The target was a carrier domain-containing protein from Streptomycetaceae, possibly a single domain of the full protein. The binding site lay on a mostly helical surface and an adjoining loop, with a mix of hydrophobic and polar side chains.

Target sequence: MSTGTQLRQELTDMWQEIFAVPDEEFDSEESLFEAGGTSLQAVQLMTRIEEAYGVQIPLPVVFAEGSVDRLAELVEEGLLASLGELSEEEALRMLQEETERAARDA

The binder was an antibody Fv, and it started as: VH: EVQLVQSGAEVKKPGESLKISCKGSGYTSTKYWIGWVRQMPGKGLEWMGDIFPPASLSYYSEKFKVQVTISADKSISTAYLQWSSLKASDTAMYYCARLDVSEHYYYDYWGQGTLVTVSS VL: DIVMTQTPLSLSVTPGQPASISCRSSQSLHDGSYFRSLHWYLQKPGQSPQLLIYEISKRFEGVPDRFSGSGSGTDFTLKISRVEAEDVGVYYCMQLQQSPFTFGQGTKVEIK

Predicted complex (target, then binder):
Amino acid sequence: MSTGTQLRQELTDMWQEIFAVPDEEFDSEESLFEAGGTSLQAVQLMTRIEEAYGVQIPLPVVFAEGSVDRLAELVEEGLLASLGELSEEEALRMLQEETERAARDA
Amino acid sequence: EVQLVQSGAEVKKPGESLKISCKGSGYTSTKYWIGWVRQMPGKGLEWMGDIFPPASLSYYSEKFKVQVTISADKSISTAYLQWSSLKASDTAMYYCARLDVSEHYYYDYWGQGTLVTVSS
Amino acid sequence: DIVMTQTPLSLSVTPGQPASISCRSSQSLHDGSYFRSLHWYLQKPGQSPQLLIYEISKRFEGVPDRFSGSGSGTDFTLKISRVEAEDVGVYYCMQLQQSPFTFGQGTKVEIK
């Protein structure tokens, strides 16, 4: 299971909770603005993302570009960037350990 | 070609109101914010705030939040910076700039600037 | 607020010689591609600012390769390998990571 698949599901869950969108009406390509979201919902989403992943995504990006698909890309890149001080092997190992821990604790 | 064209220079007295404009052209505005940046005489650049014209959503620096109003008319691709009561300390050059949030995250194109002079 | 501190504030350079400008942030800035919100702008005399270097080290379209950017964390550097007359102006670093977005004080580059 790739971290990208789990991440997209977690972001989908956050989105649907904040925006109260049922599965059959959810569109992973719609930005918050395109979905008719408010600035308060954008702040809620960026806050949830920061709490969950330690990744800050600026409000202008979240509001105008923040679809689940786009946010998943940004979170993934933010996680890799935070590991950039380690060797590639060490960073990959740590990401794998985090994924295994998360799966075990669920 | 992308252009941001600002309204002309203004000479005002303290207490007067003012609304300056920034008209964008050469691009589709659905993915861009317009920011306002102040440069006081002989000083550096200060970010004032941004607006996303499709939603008329403004996002302010706390320093400027109660001093100015940022607004837009998306039907003519124009953003505005507005004062209800000017002070001499508002004398400055004011730039608008386009914030790309789709492929990158930076101000890529800037208006020519609007010089506002407030003196008695 | 993230404070951006540039050094030096003024730099006088013999044509063809290198120049280096330092920018230090009061908080760490991320260096990932979409979160690399540290950019460099040049304001030539009488002109609007123009984007020079984005995401710490990437040159904007049309920027000569004598300009380079580097850095991570809190310390960032803009280098000009051989200063030319057209490079005079005020250079600003800017962060867009956190509101309020902030610029450094500017570094004035002159030819001597």

The structures and binding effects described here were all computed rather than measured, so however plausible, they remain predictions. Numbering is sequential along each chain, with binder residues marked VH or VL. Each candidate was compared with the parent, meaning the best design up to that point.

## Candidate 1: VL Tyr34→Val

VL Tyr34→Val, in CDR-L1, was predicted to bind more tightly and became the parent. The tyrosine had rested against target Leu74 and Glu77. Valine kept Leu74, picked up target Ile57, and formed a main-chain hydrogen bond with the backbone of target Gln56. The smaller side chain probably let the two loops come close enough to pair.

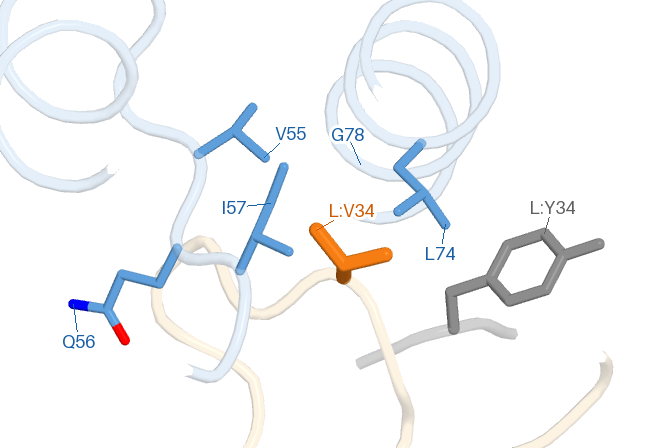
VL Tyr34→Val near target Gln56, Ile57 and Leu74, with the old binder overlaid on the new pose, the old side chain gray, the new one orange and target residues blue. Dashes in these pictures mark polar contacts in a single prediction; the description keeps to bonds found in a majority of the models.

## Candidate 2: VL Asp31→Asn

Computed binding was essentially unchanged by VL Asp31→Asn, so the parent stayed. This CDR-L1 aspartate had hydrogen-bonded through its backbone to target Glu85, while also placing a negative charge near it. Asparagine only grazed target Gln56 and Glu85. Relief from repulsion may have been offset by the lost hydrogen bond.

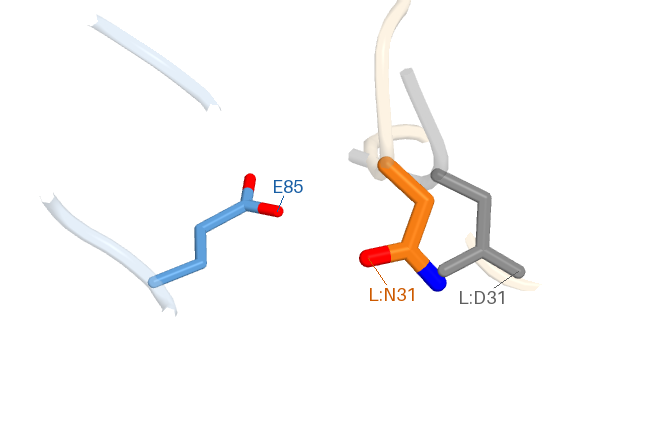
VL Asp31→Asn, shown with target Glu85.

## Candidate 3: VL Val34→Leu

VL Val34→Leu ranked far worse and was dropped. Leucine still reached target Leu74, but lost the Ile57 contact and the backbone pairing with Gln56. Elsewhere, VH Tyr105 came away from target Pro60. Since tyrosine had also lacked the pairing, the position seemed to need a compact, beta-branched residue more than hydrophobic bulk.

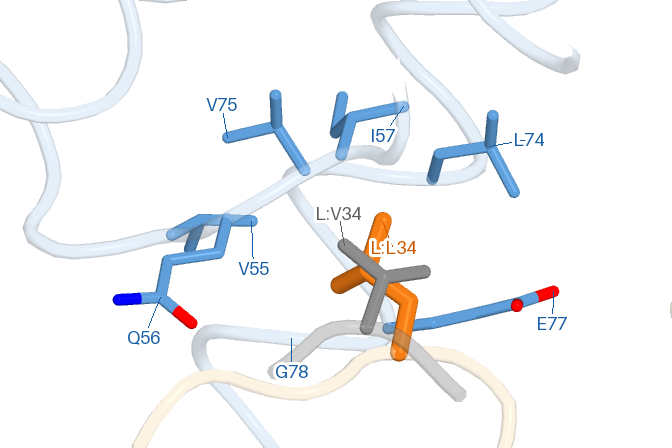
VL Val34→Leu among target Gln56, Ile57, Leu74 and Glu77.

## Candidate 4: VH Phe52→Pro

With VH Phe52→Pro, computed binding went down sharply, and phenylalanine was retained. Its ring in CDR-H2 had nestled against target Phe33, Phe63 and Ala64. The mutant could not be placed reliably on the target, so its contacts were unknown. Losing the aromatic ring, distorting the loop with proline, or both could have been responsible.

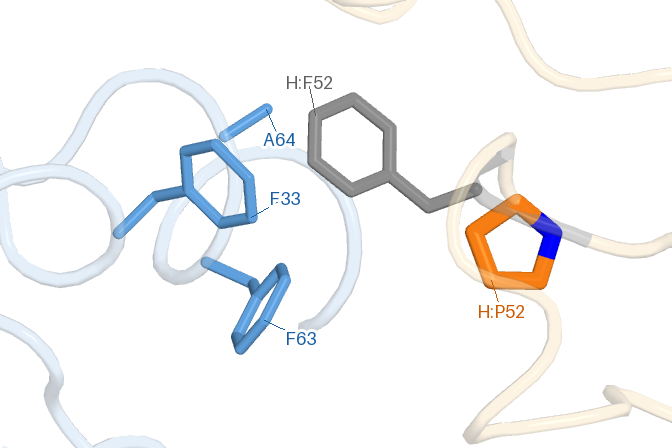
VH Phe52→Pro with target Phe33, Phe63 and Ala64.

## Candidate 5: VH Leu57→Trp

VH Leu57→Trp ranked level with the parent and was not kept. Leucine in this CDR-H2 position had touched target Ser39 and Phe63, whereas tryptophan held only Ser39. The larger ring apparently found no useful extra surface to cover.

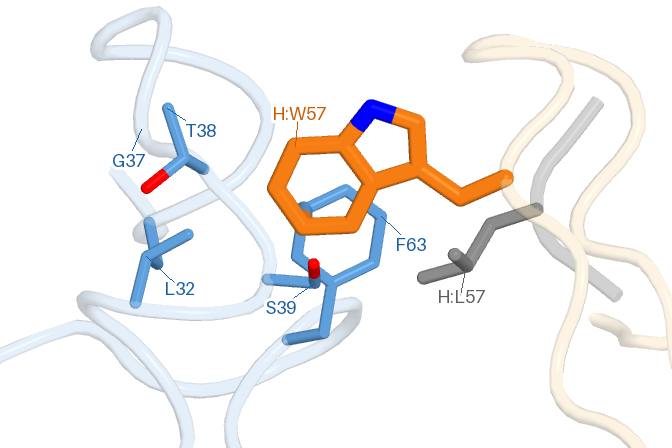
VH Leu57→Trp beside target Thr38, Ser39 and Phe63.

## Candidate 6: VL Phe101→Tyr

VL Phe101→Tyr was predicted to boost binding and was carried forward. The CDR-L3 phenylalanine had made no consistent contact with the target, and tyrosine merely brushed target Pro60. So faint a contact did not really explain the gain, although an added hydroxyl can suit the partly solvated edge of an interface.

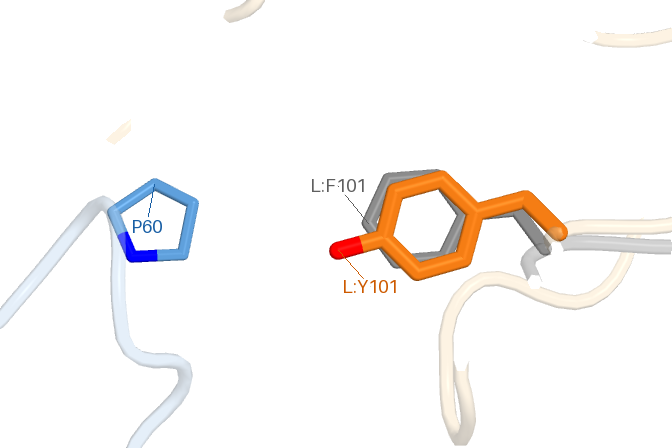
VL Phe101→Tyr, shown with target Pro60.

## Candidate 7: VH Val101→Thr

VH Val101→Thr, in CDR-H3, left computed binding about where it was, and valine stayed. Threonine preserved the packing against target Pro60 and Val61 and added a hydrogen bond to Glu65, but neighbouring VH Ser102 lost its own contact with that glutamate. Threonine has nearly the shape of valine, which likely preserved the fit while one Glu65 interaction replaced another.

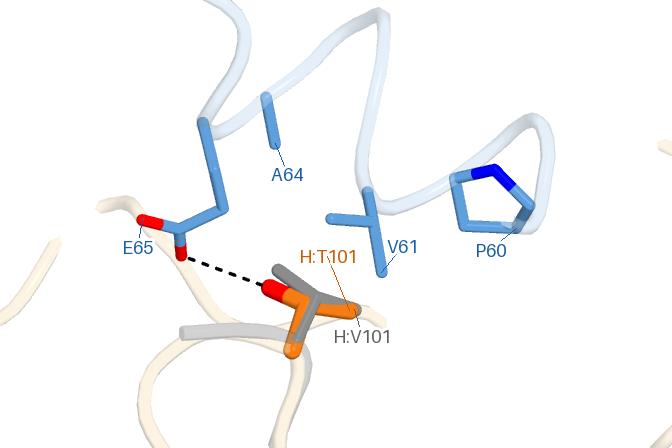
VH Val101→Thr near target Pro60, Val61 and Glu65.

## Candidate 8: VH Pro54→Leu

The VH Pro54→Leu candidate was predicted to bind more weakly and was set aside. Both residues at this CDR-H2 position lay against target Phe33, and VH Tyr59 even gained a contact with target Pro60. The contacts therefore did not account for the decline. One possibility was that proline's restricted backbone helped hold the loop in shape.

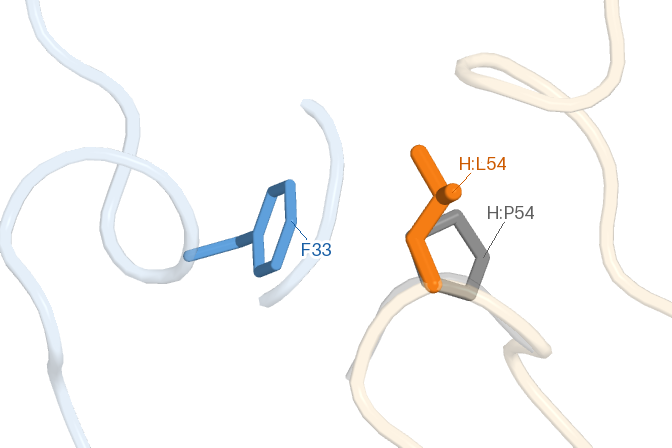
VH Pro54→Leu beside target Phe33, with the old binder overlaid on the new pose.

## Candidate 9: VH Lys31→Tyr

VH Lys31→Tyr ranked worse, so lysine remained in CDR-H1. It had formed a salt bridge with target Glu65, which tyrosine could lean on but not match in charge. VL Asp31 also ended up near the like-charged target Glu85. Both changes suggested a poorer electrostatic fit to the acidic parts of the site.

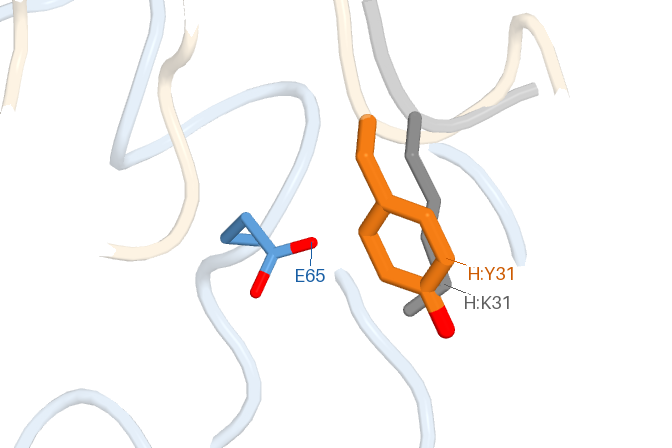
VH Lys31→Tyr, shown with target Glu65.

## Candidate 10: VH Pro54→Val

VH Pro54→Val was predicted to diminish binding and was discarded. Valine kept the contact with target Phe33, just as leucine had. Two differently shaped hydrophobic residues had now reached the same partner yet ranked below proline, strengthening the inference that backbone geometry mattered here.

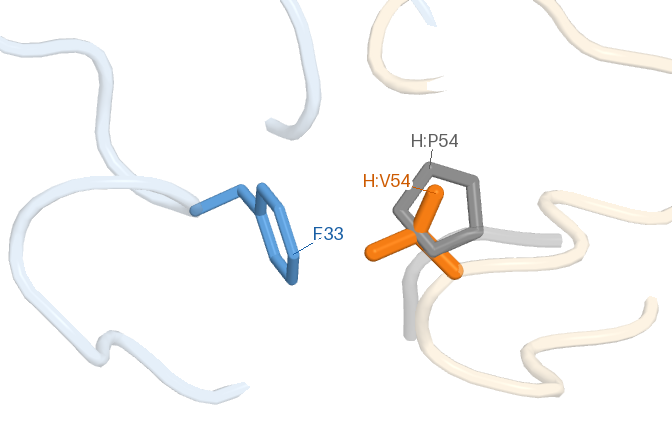
VH Pro54→Val next to target Phe33.

## Candidate 11: VL Asp31→Tyr

The ranking hardly moved with VL Asp31→Tyr, and the parent was kept. In this parent the aspartate only skimmed target Gln56. Tyrosine settled against target Glu85, and VH Tyr59 gained a contact with target Pro60. The added packing may have been too exposed or superficial to count for much.

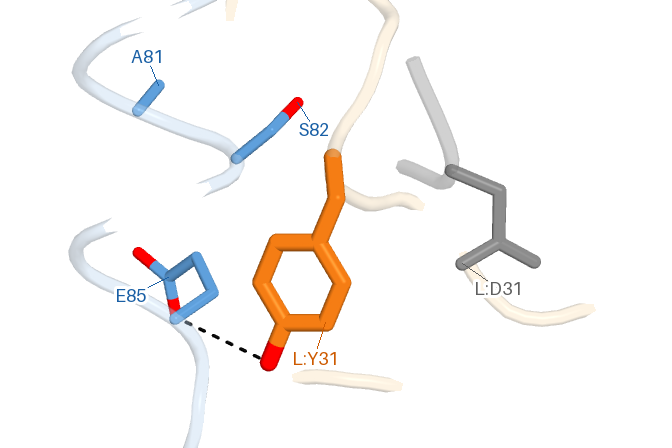
VL Asp31→Tyr with target Ala81, Ser82 and Glu85.

## Candidate 12: VL Asp31→Glu

VL Asp31→Glu made no appreciable difference to predicted binding and was not adopted. Like aspartate, glutamate had only a glancing contact with target Gln56. It carried the same charge on a longer arm without finding a new partner, consistent with a tolerant position at the rim.

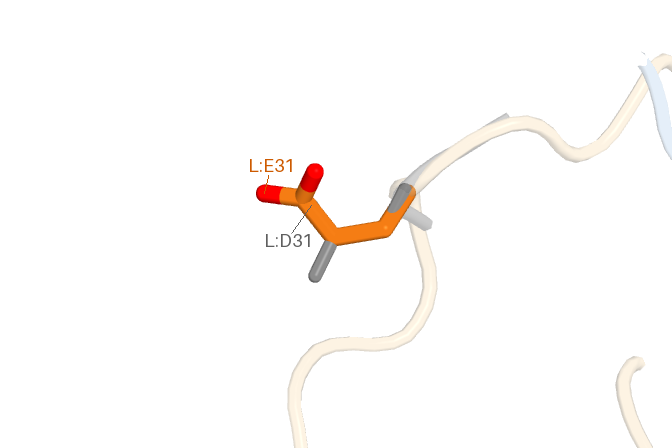
VL Asp31→Glu, with no target residue near enough to be drawn.

## Candidate 13: VL Ser33→Arg

VL Ser33→Arg was predicted to bind about as tightly as the parent, which stayed in place. The CDR-L1 serine had scarcely reached target Gln56, while arginine lay along it and formed a hydrogen bond. The cost of ordering and partly desolvating a long, charged side chain may have cancelled the benefit.

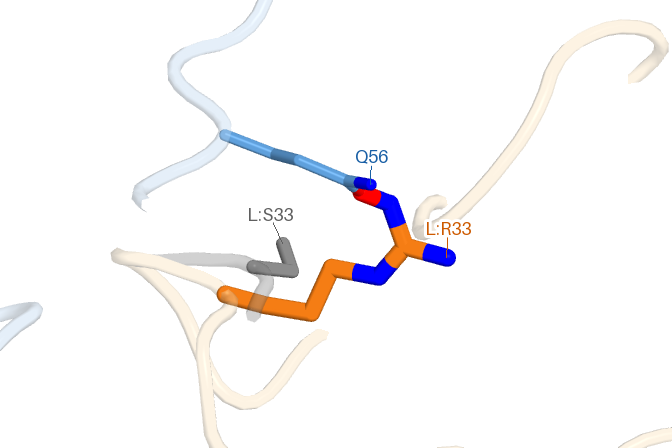
VL Ser33→Arg beside target Gln56.

## Candidate 14: VH Trp33→Val

Computed binding went down steeply with VH Trp33→Val, and the mutation was rejected. The CDR-H1 tryptophan had covered target Pro60 and Phe63 and hydrogen-bonded to the Pro60 backbone. Valine, much smaller and with no side-chain donor, kept only the Pro60 packing.

Although VH Tyr59 gained a contact with target Pro60, VH Val101 lost its own. The hydrogen bonds from VH Ser102 to target Arg70 and from VL Val34 to target Gln56 also disappeared. Losses in both chains suggested that the indole helped seat the whole Fv.

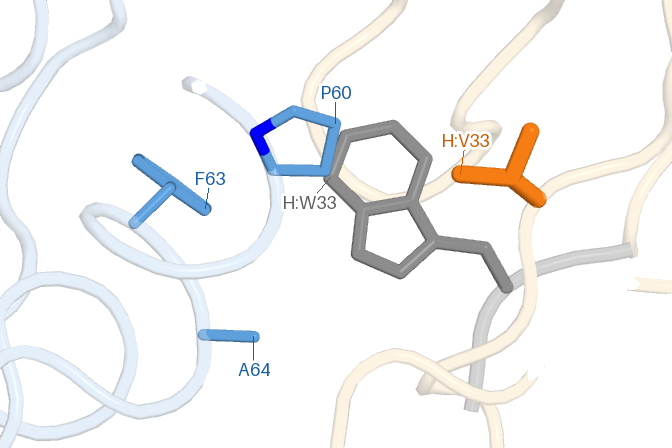
VH Trp33→Val near target Pro60, Phe63 and Ala64.

## Candidate 15: VL Gln97→Tyr

VL Gln97→Tyr ranked better and became the parent. The CDR-L3 glutamine had lightly touched target Gln56, and tyrosine made no persistent target contact, so direct interactions offered no explanation. An indirect effect, such as support for the neighbouring loops, was conceivable.

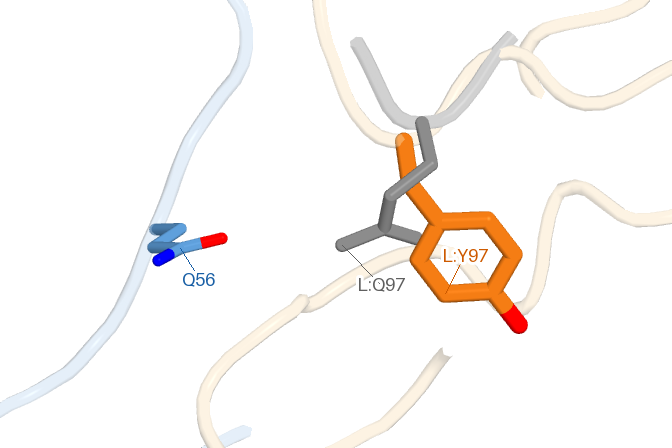
VL Gln97→Tyr, shown with target Gln56.

## Candidate 16: VH Val101→Ser

VH Val101→Ser was predicted to bind more weakly and was not taken forward. Serine stayed against target Val61 but lost valine's contact with Pro60. Threonine, tested in an earlier parent, had kept both at no cost in ranking. The likelier problem was thus the missing branch on the side chain rather than the hydroxyl.

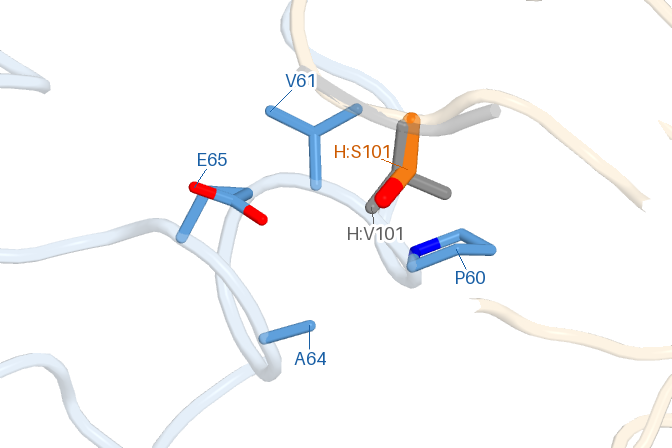
VH Val101→Ser among target Pro60, Val61, Ala64 and Glu65.

## The resulting design

The best design was candidate 15, carrying VL Tyr34→Val + VL Gln97→Tyr + VL Phe101→Tyr. It ranked far better than the start, and its interface was modelled with confidence.

Final sequence: VH: EVQLVQSGAEVKKPGESLKISCKGSGYTSTKYWIGWVRQMPGKGLEWMGDIFPPASLSYYSEKFKVQVTISADKSISTAYLQWSSLKASDTAMYYCARLDVSEHYYYDYWGQGTLVTVSS VL: DIVMTQTPLSLSVTPGQPASISCRSSQSLHDGSVFRSLHWYLQKPGQSPQLLIYEISKRFEGVPDRFSGSGSGTDFTLKISRVEAEDVGVYYCMQLYQSPYTFGQGTKVEIK

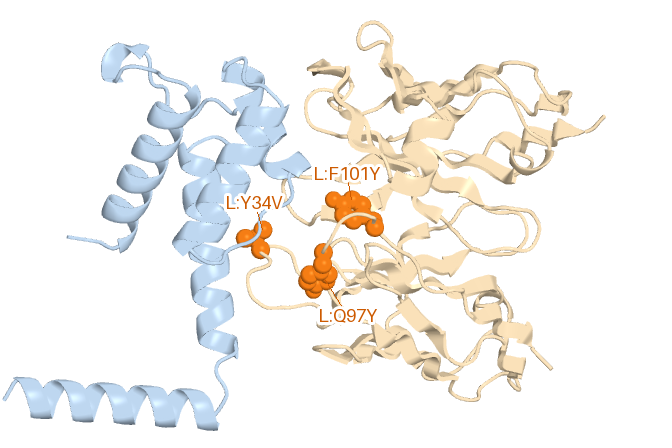
The whole final complex, with the target pale blue, the binder pale orange and the side chains that differ from the start as orange spheres.

## What the predictions favored

On the VH side, the predictions favored aromatic residues over the target's hydrophobic patch. VH Trp33 covered target Pro60 and Phe63 and supplied a hydrogen bond, while VH Phe52 met target Phe33, Phe63 and Ala64. Proline was preferred at VH position 54, and a small beta-branched residue, valine or threonine, at VH position 101. Lysine outranked tyrosine at VH position 31, although its salt bridge to target Glu65 was not among the final contacts.

On the VL side, they favored a compact valine at position 34, which touched target Ile57 and Leu74 while its backbone paired with Gln56. VL Phe35 and VH Tyr105 covered target Pro58 and Val61, but neither was varied. Tyrosine was preferred at VL positions 97 and 101 for reasons the contacts left unclear, and VL positions 31 and 33 tolerated every replacement tried.

The changes to avoid, by these predictions, were stripping the aromatic rings from VH Trp33 or VH Phe52, enlarging VL Val34, replacing VH Pro54 with an ordinary aliphatic residue, trimming VH Val101 to serine, and trading the charge of VH Lys31 for a ring. Extra contacts or side-chain hydrogen bonds at the rim were not enough by themselves to raise computed binding.